The target is regulator of G-protein signaling 10, isoform X2, from Lacertinae.

Target sequence: MEKINDSDSKPSSSHQSLNGTTRWATSLENLLEDPEGVKRFREFLKKEFSEENVLFWLACEEFKKIKDEKQMQAKANEIYMTFLSSKASFQVNVEGQSRLDESILEKPHPLMFQRLQDQIFSLMKYDSYSRFLKSEVFLKLKQTEEQEENIPDAQTVAKRASRIYNT

Starting minibinder: SEVLREFEEKLEKMISIYGRRLDELLKEYEKYKGTSKGELVLWLIKVLIEHAENKFKKLFEDYEKAIQ

A model of the two together, with the target as the first chain:
């Protein structure tokens, strides 16, 4: 029970610190780079029946990392059937998906979804993301982070005093 | 039935959420019409209507399949 559990302390670390919600509010790019940000944004989008937008965006990000042609082909078909076909379970509202015919699905390239991905990003940026930053879920997270900075417990106060004294 | 209740609950939620969002956007449009922000709001209204139409269509299609 010595000081091994510094990481067990409830004071925010650099990645889960009070800067988390500040980074999310700075840009949608920052929100989507943080797994906790993505988790919270997905929860918000579910309430608005639009979770498919961020799921599509994330799938396109993962697609661009695939180097093996067979894996890329399989993933391209999965993305198309999941998000873009008229029968898709998670259909996104984009324009130009008809340019994705059988020939490009048989010989895909990493940026084949980029134009569609950019449309969904812009939609989220000017719509869902704007509302998320005003949502109860976001404001409560921000307030909780601020309260942890301003109302330290005894263990947090001792830890802060120790850092100040040693630096 | 369970299928009908789930359908009715989702339908009511969708009507409430989309209706509130449309009301808010219409107020924003009135406030900013004639400006570039007004054009952005008009685009958001168009996208909301298209999104809602697709979601209601899907909801009714799923219900019709479930009761067959």
């Amino acid at each position: 029970m010595e000081k091994i559990n510094d990481s067990d302390s409830k004071p925010s670390s650099s990645h889960q610190s009070l800067n988390g919600t500040t980074r999310w509010a700075t840009s949608l790019e920052n929100l989507l780079e943080d797994p906790e940000g993505v988790k919270r944004f997905r929860e918000f989008l579910k309430k608005e029946f639009s979770e498919e937008n961020v799921l599509f965006w994330l799938a396109c990000e993962e697609f661009k990392k695939i180097k093996d042609e067979k894996q890329m082909q399989a993933k391209a078909n999965e993305i198309y059937m999941t998000f873009l076909s008229s029968k898709a379970s998670f259909q996104v509202n984009v324009e130009g998906q008809s340019r994705l015919d059988e020939s490009i699905l048989e010989k895909p390239h990493p940026l084949m979804f980029q134009r569609l991905q950019d449309q969904i990003f812009s939609l989220m940026k000017y719509d869902s993301y704007s509302r998320f930053l005003k949502s109860e879920v976001f404001l409560k997270l921000k307030q909780t982070e601020e309260q942890e900075e301003n109302i330290p417990d005894a263990q947090t106060v001792a830890k802060r005093a120790s850092r100040i004294y040693n630096t | 039935s369970e299928v009908l209740r789930e359908f009715e609950e989702k339908l009511e939620k969708m009507i409430s959420i989309y209706g509130r969002r449309l009301d808010e956007l219409l107020k924003e449009y009135e406030k900013y019409k004639g400006t570039s922000k007004g054009e952005l709001v008009l685009w958001l209204i168009k996208v909301l209507i298209e999104h809602a139409e697709n979601k209601f269509k899907k909801l009714f299609e799923d219900y019709e399949k479930a009761i067959q």

All structures and binding outcomes here are computed predictions, and none has been checked by experiment.

Step 1 puts Y18I+R21D into the starting design, our first template, and the predicted effect is strongly negative. In the template, binder Arg21 on helix 1 forms salt bridges with target Glu48 and Asp127, while Tyr18 grazes target Glu48 and Phe49. The variant cannot be placed reliably. An aspartate facing two carboxylates is a plausible cause, though the swaps are not separated.

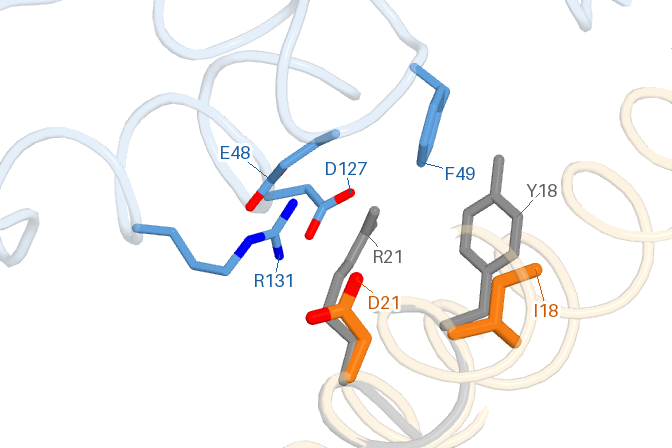
R21D and Y18I overlaid on the template's pose, with old side chains gray, new ones orange, and target Glu48, Phe49, Asp127 and Arg131 blue. Here and below, any dashes link polar atoms that lie close in one sampled model; the description keeps to bonds found in a majority of the models.

Step 2, K10E+Y18F, is predicted to strengthen binding and becomes the template. Binder position 10 touches target Phe49 as either lysine or glutamate, while Phe18 settles against that ring, which the tyrosine only skimmed. Losing the hydroxyl may allow closer aromatic packing, but either swap could contribute.

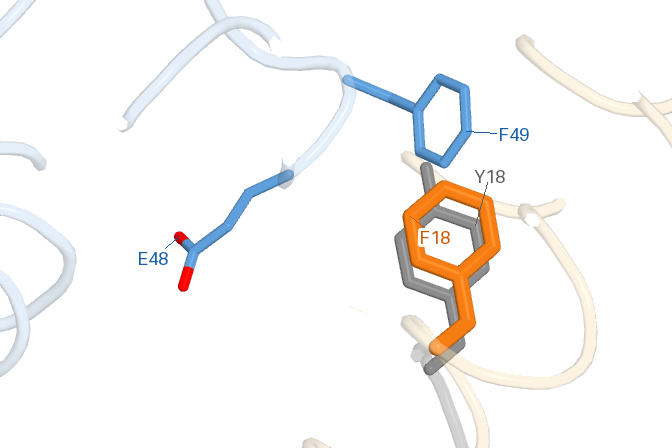
Y18F beside target Glu48 and Phe49.

With I17D+L40Y in step 3, the modelled interface deteriorates sharply. Binder Ile17 normally lies against target Phe49, and Leu40, on helix 2, against target Tyr126. No dependable binding mode emerges, perhaps because a charge beside Phe49 is costly to bury, or because tyrosine crowds the second site.

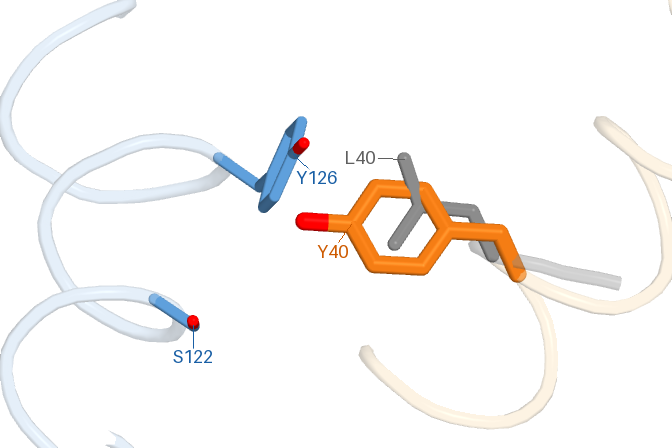
L40Y superimposed on the template's pose, near target Ser122 and Tyr126.

Step 4 tries N54R, and predicted binding is essentially unchanged, so the template stays. On helix 2, the longer arginine rests against target Gln91, which the asparagine only brushes, but the added contact brings no evident benefit.

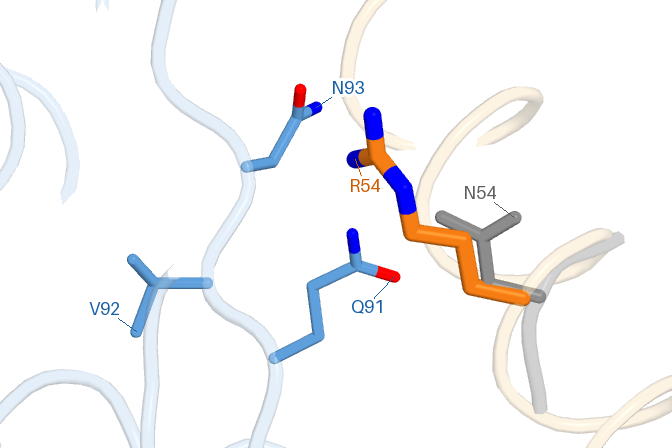
N54R with target Gln91, Val92 and Asn93.

The step 5 variant, F18M+R21I, is expected to be a much weaker binder. It removes the Phe18 ring from target Phe49 and the arginine that pairs with target Glu48 and Asp127, and its placement becomes uncertain. Both variants lacking Arg21 suggest that this charge matters, although both also alter position 18.

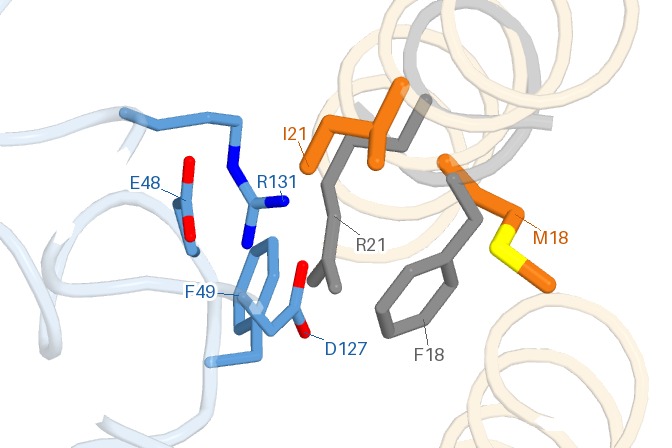
R21I and F18M laid onto the template's pose, with target Glu48, Phe49, Asp127 and Arg131.

In step 6, L40A alone is predicted to weaken binding. The binder's leucine leans on target Tyr126, whereas alanine makes no lasting contact. A methyl group is presumably too short to cover that ring.

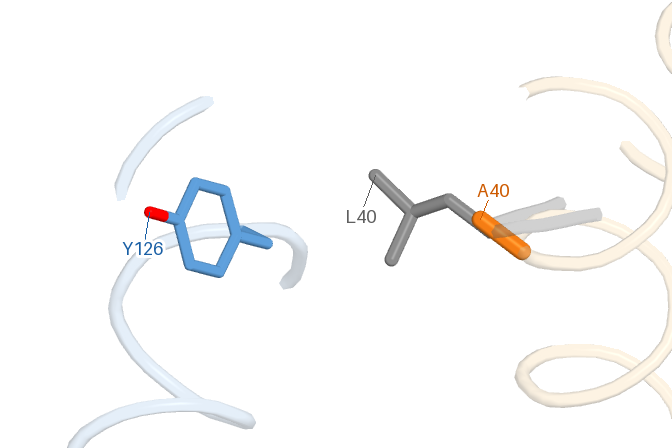
L40A opposite target Tyr126.

Step 7 combines K13M+M14W, with a large negative predicted effect. Binder Lys13 and Met14 both sit against target Phe49, and the variant has no trustworthy docked position. Tryptophan may be too bulky for the space that flexible methionine fills, though the loss of lysine could also count.

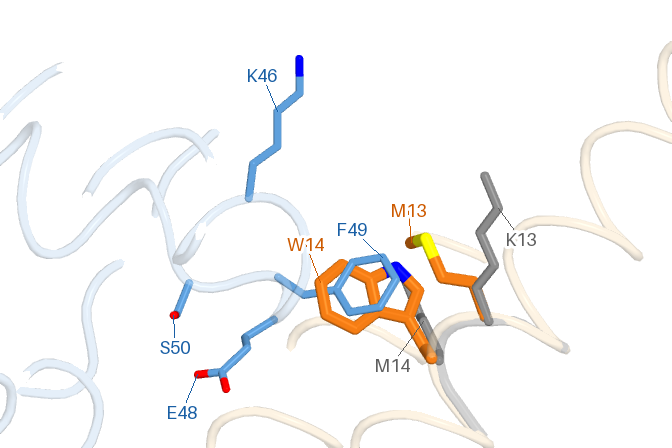
M14W and K13M on the template's pose, with target Lys46, Glu48, Phe49 and Ser50.

For E10H, step 8, the modelled interface deteriorates. Histidine touches target Phe49 just as glutamate does, while binder Leu44 shifts from target Asp127 to Tyr126. These contacts do not clearly explain the loss.

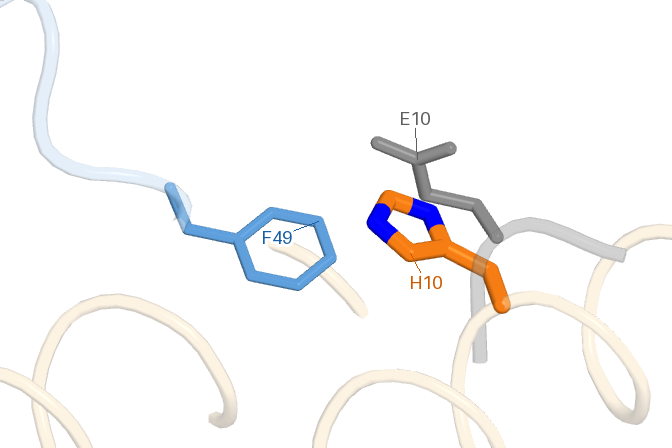
E10H next to target Phe49.

Step 9, N54A, has a neutral predicted effect and is not kept. The binder gives up its glancing touch on target Gln91, and its Trp43 picks up target Ser122. With both arginine and alanine tolerated, position 54 seems to matter little in this template.

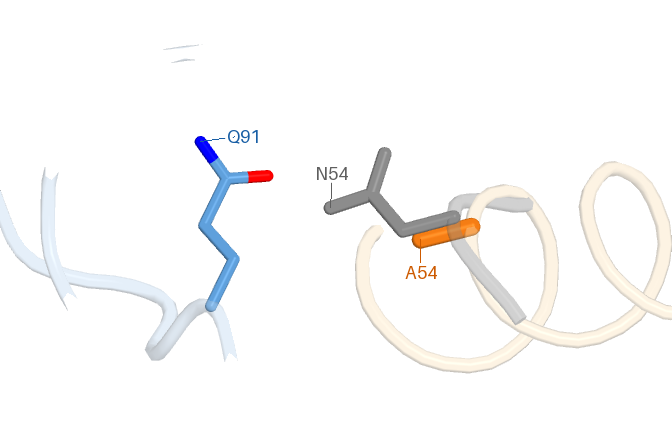
N54A beside target Gln91.

E10K+K13N in step 10 leaves predicted binding about level, and the template stands. Both binder positions stay in contact with target Phe49. That Lys10 can return hints that Y18F drives the gain in step 2, although Asn13 could be compensating.

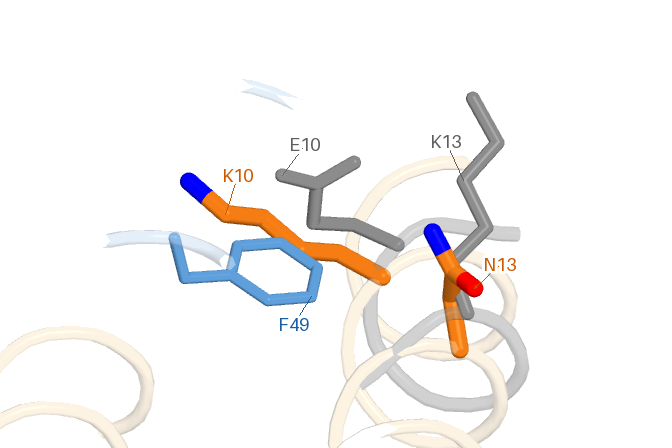
E10K and K13N around target Phe49.

Step 11 introduces I17F, and the result is expected to be a stronger binder. Where isoleucine meets only target Phe49, phenylalanine reaches Glu48 as well. Binder Glu10 loses its contact with Phe49, but the broader surface of the new ring apparently outweighs that. This becomes the template.

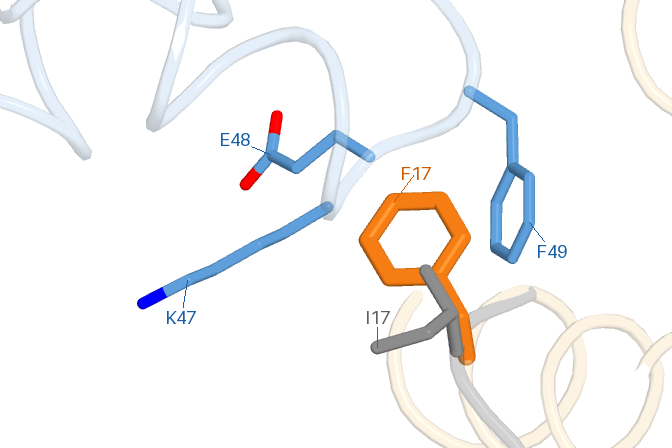
I17F with target Lys47, Glu48 and Phe49.

Step 12, V41T+K46R, makes no appreciable difference to predicted binding and is set aside. Binder position 41 has no stable target contact before or after. Binder Lys46 forms a salt bridge with target Glu95 that arginine does not maintain, so this bridge looks dispensable.

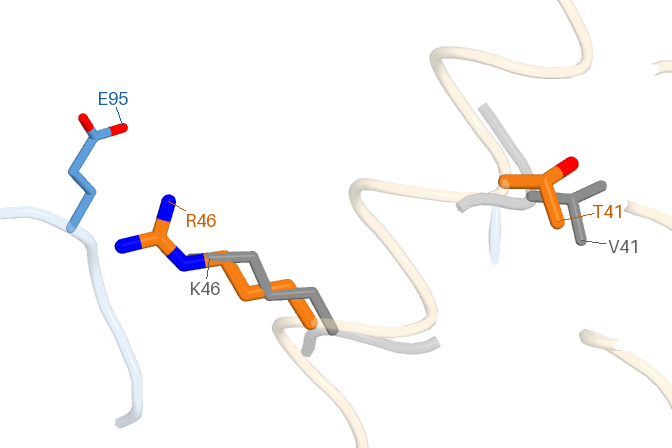
K46R and V41T, shown with target Glu95.

With V41T+H51N in step 13, the modelled interface improves, and both swaps enter the template. On helix 2, Asn51 keeps the histidine's hydrogen bond to the backbone of target Phe49 but sheds its packing against Phe49 and Ser50. Binder Asn54 gains a hydrogen bond to target Asn93. Since Thr41 makes no persistent contact, the smaller residue at 51 is the likelier cause, though it is never tested alone.

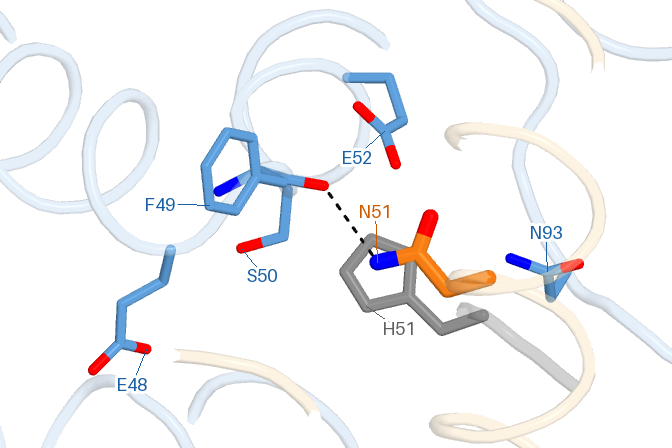
H51N among target Glu48, Phe49, Ser50, Glu52 and Asn93.

Step 14, F17L+L40K, is predicted to weaken binding greatly. Binder Leu17 still meets target Glu48 and Phe49, and Lys40 still meets target Tyr126. Target Asn93 trades its hydrogen bond with binder Asn54 for one with Glu50 and also touches Val47, while binder Glu10 returns to Phe49. The contacts hardly account for so large a drop; a lost ring and a charge at a hydrophobic contact are both candidates.

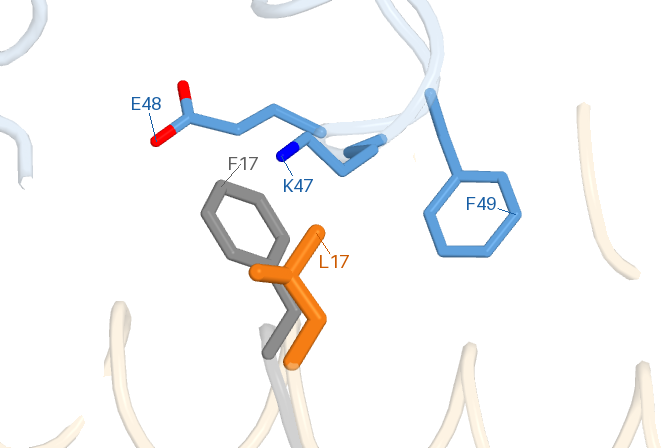
F17L facing target Lys47, Glu48 and Phe49.

For F17R+F18M, step 15, the predicted effect is strongly negative. Binder Arg17 lies along target Lys47 and Phe49 and hydrogen-bonds to the Lys47 backbone, and Met18 still touches Phe49. However, binder Asn51 loses its bond to the Phe49 backbone. Two flexible chains probably enclose that residue less well than two rings.

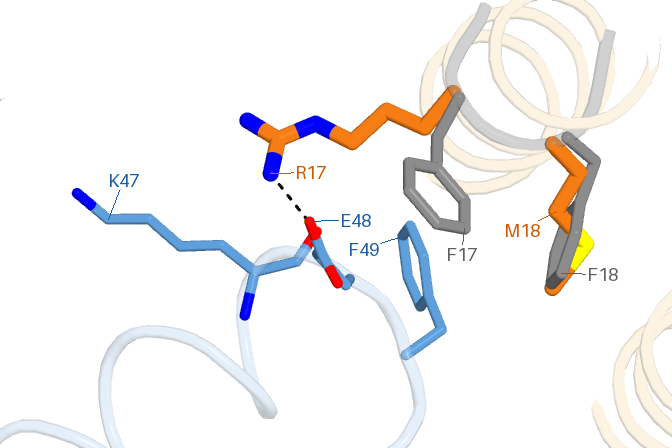
F17R and F18M with target Lys47, Glu48 and Phe49.

In step 16, F18E+L44R is expected to give a far weaker binder. The template sets Phe18 against target Phe49 and Leu44 against target Asp127. Arginine might in principle pair with that aspartate, but no reliable complex is predicted. Burying either new charge could be the problem.

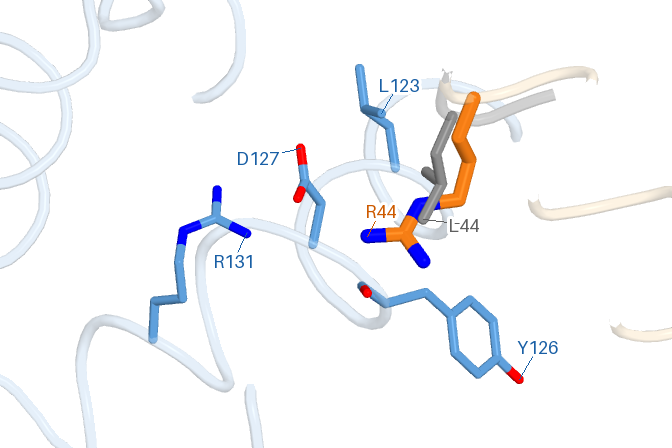
L44R overlaid on the template's pose, with target Leu123, Tyr126, Asp127 and Arg131.

The best design is the template from step 13, carrying K10E+I17F+Y18F+V41T+H51N. Its interface is modelled with confidence, and it is expected to be a much stronger binder than the starting design.

Final sequence: SEVLREFEEELEKMISFFGRRLDELLKEYEKYKGTSKGELTLWLIKVLIENAENKFKKLFEDYEKAIQ

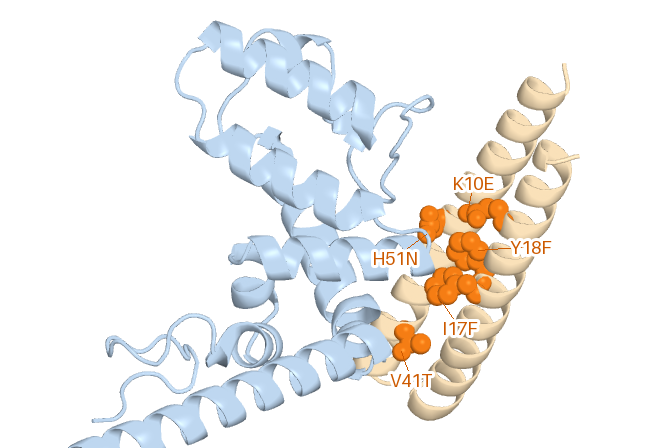
The whole final complex, with the target pale blue, the binder pale orange, and side chains changed from the start as orange spheres.

The predictions favor, above all, a hydrophobic cradle for target Phe49, built from binder Met14, Phe17 and Phe18, with the clearest evidence for an aromatic ring at 17. Beside it, they favor keeping Arg21, paired with target Asp127 despite the nearby positive charge of target Arg131.

On helix 2, the preferred design presents a nonpolar face: Leu40 on target Tyr126, Trp43 on target Ser122 and Leu123, Leu44 on target Asp127, and Val47 on target Leu123. Polar residues follow. Binder Asn51 and Lys55 hydrogen-bond to the target's Phe49 backbone, and Lys55 also pairs with target Glu52. Trp43, Val47 and Lys55 are never swapped, so their importance is inferred from contacts alone. Binder Asn54 ends up hydrogen-bonded to target Gln91 and Asn93, and Lys46 paired with target Glu95, though both positions tolerate swaps in earlier templates.

The predictions disfavor trimming binder Leu40 to alanine and placing histidine at 10. On the less certain evidence of paired swaps, they also argue against replacing Arg21, putting tryptophan at 14, or introducing charges at 17, 18, 40 or 44.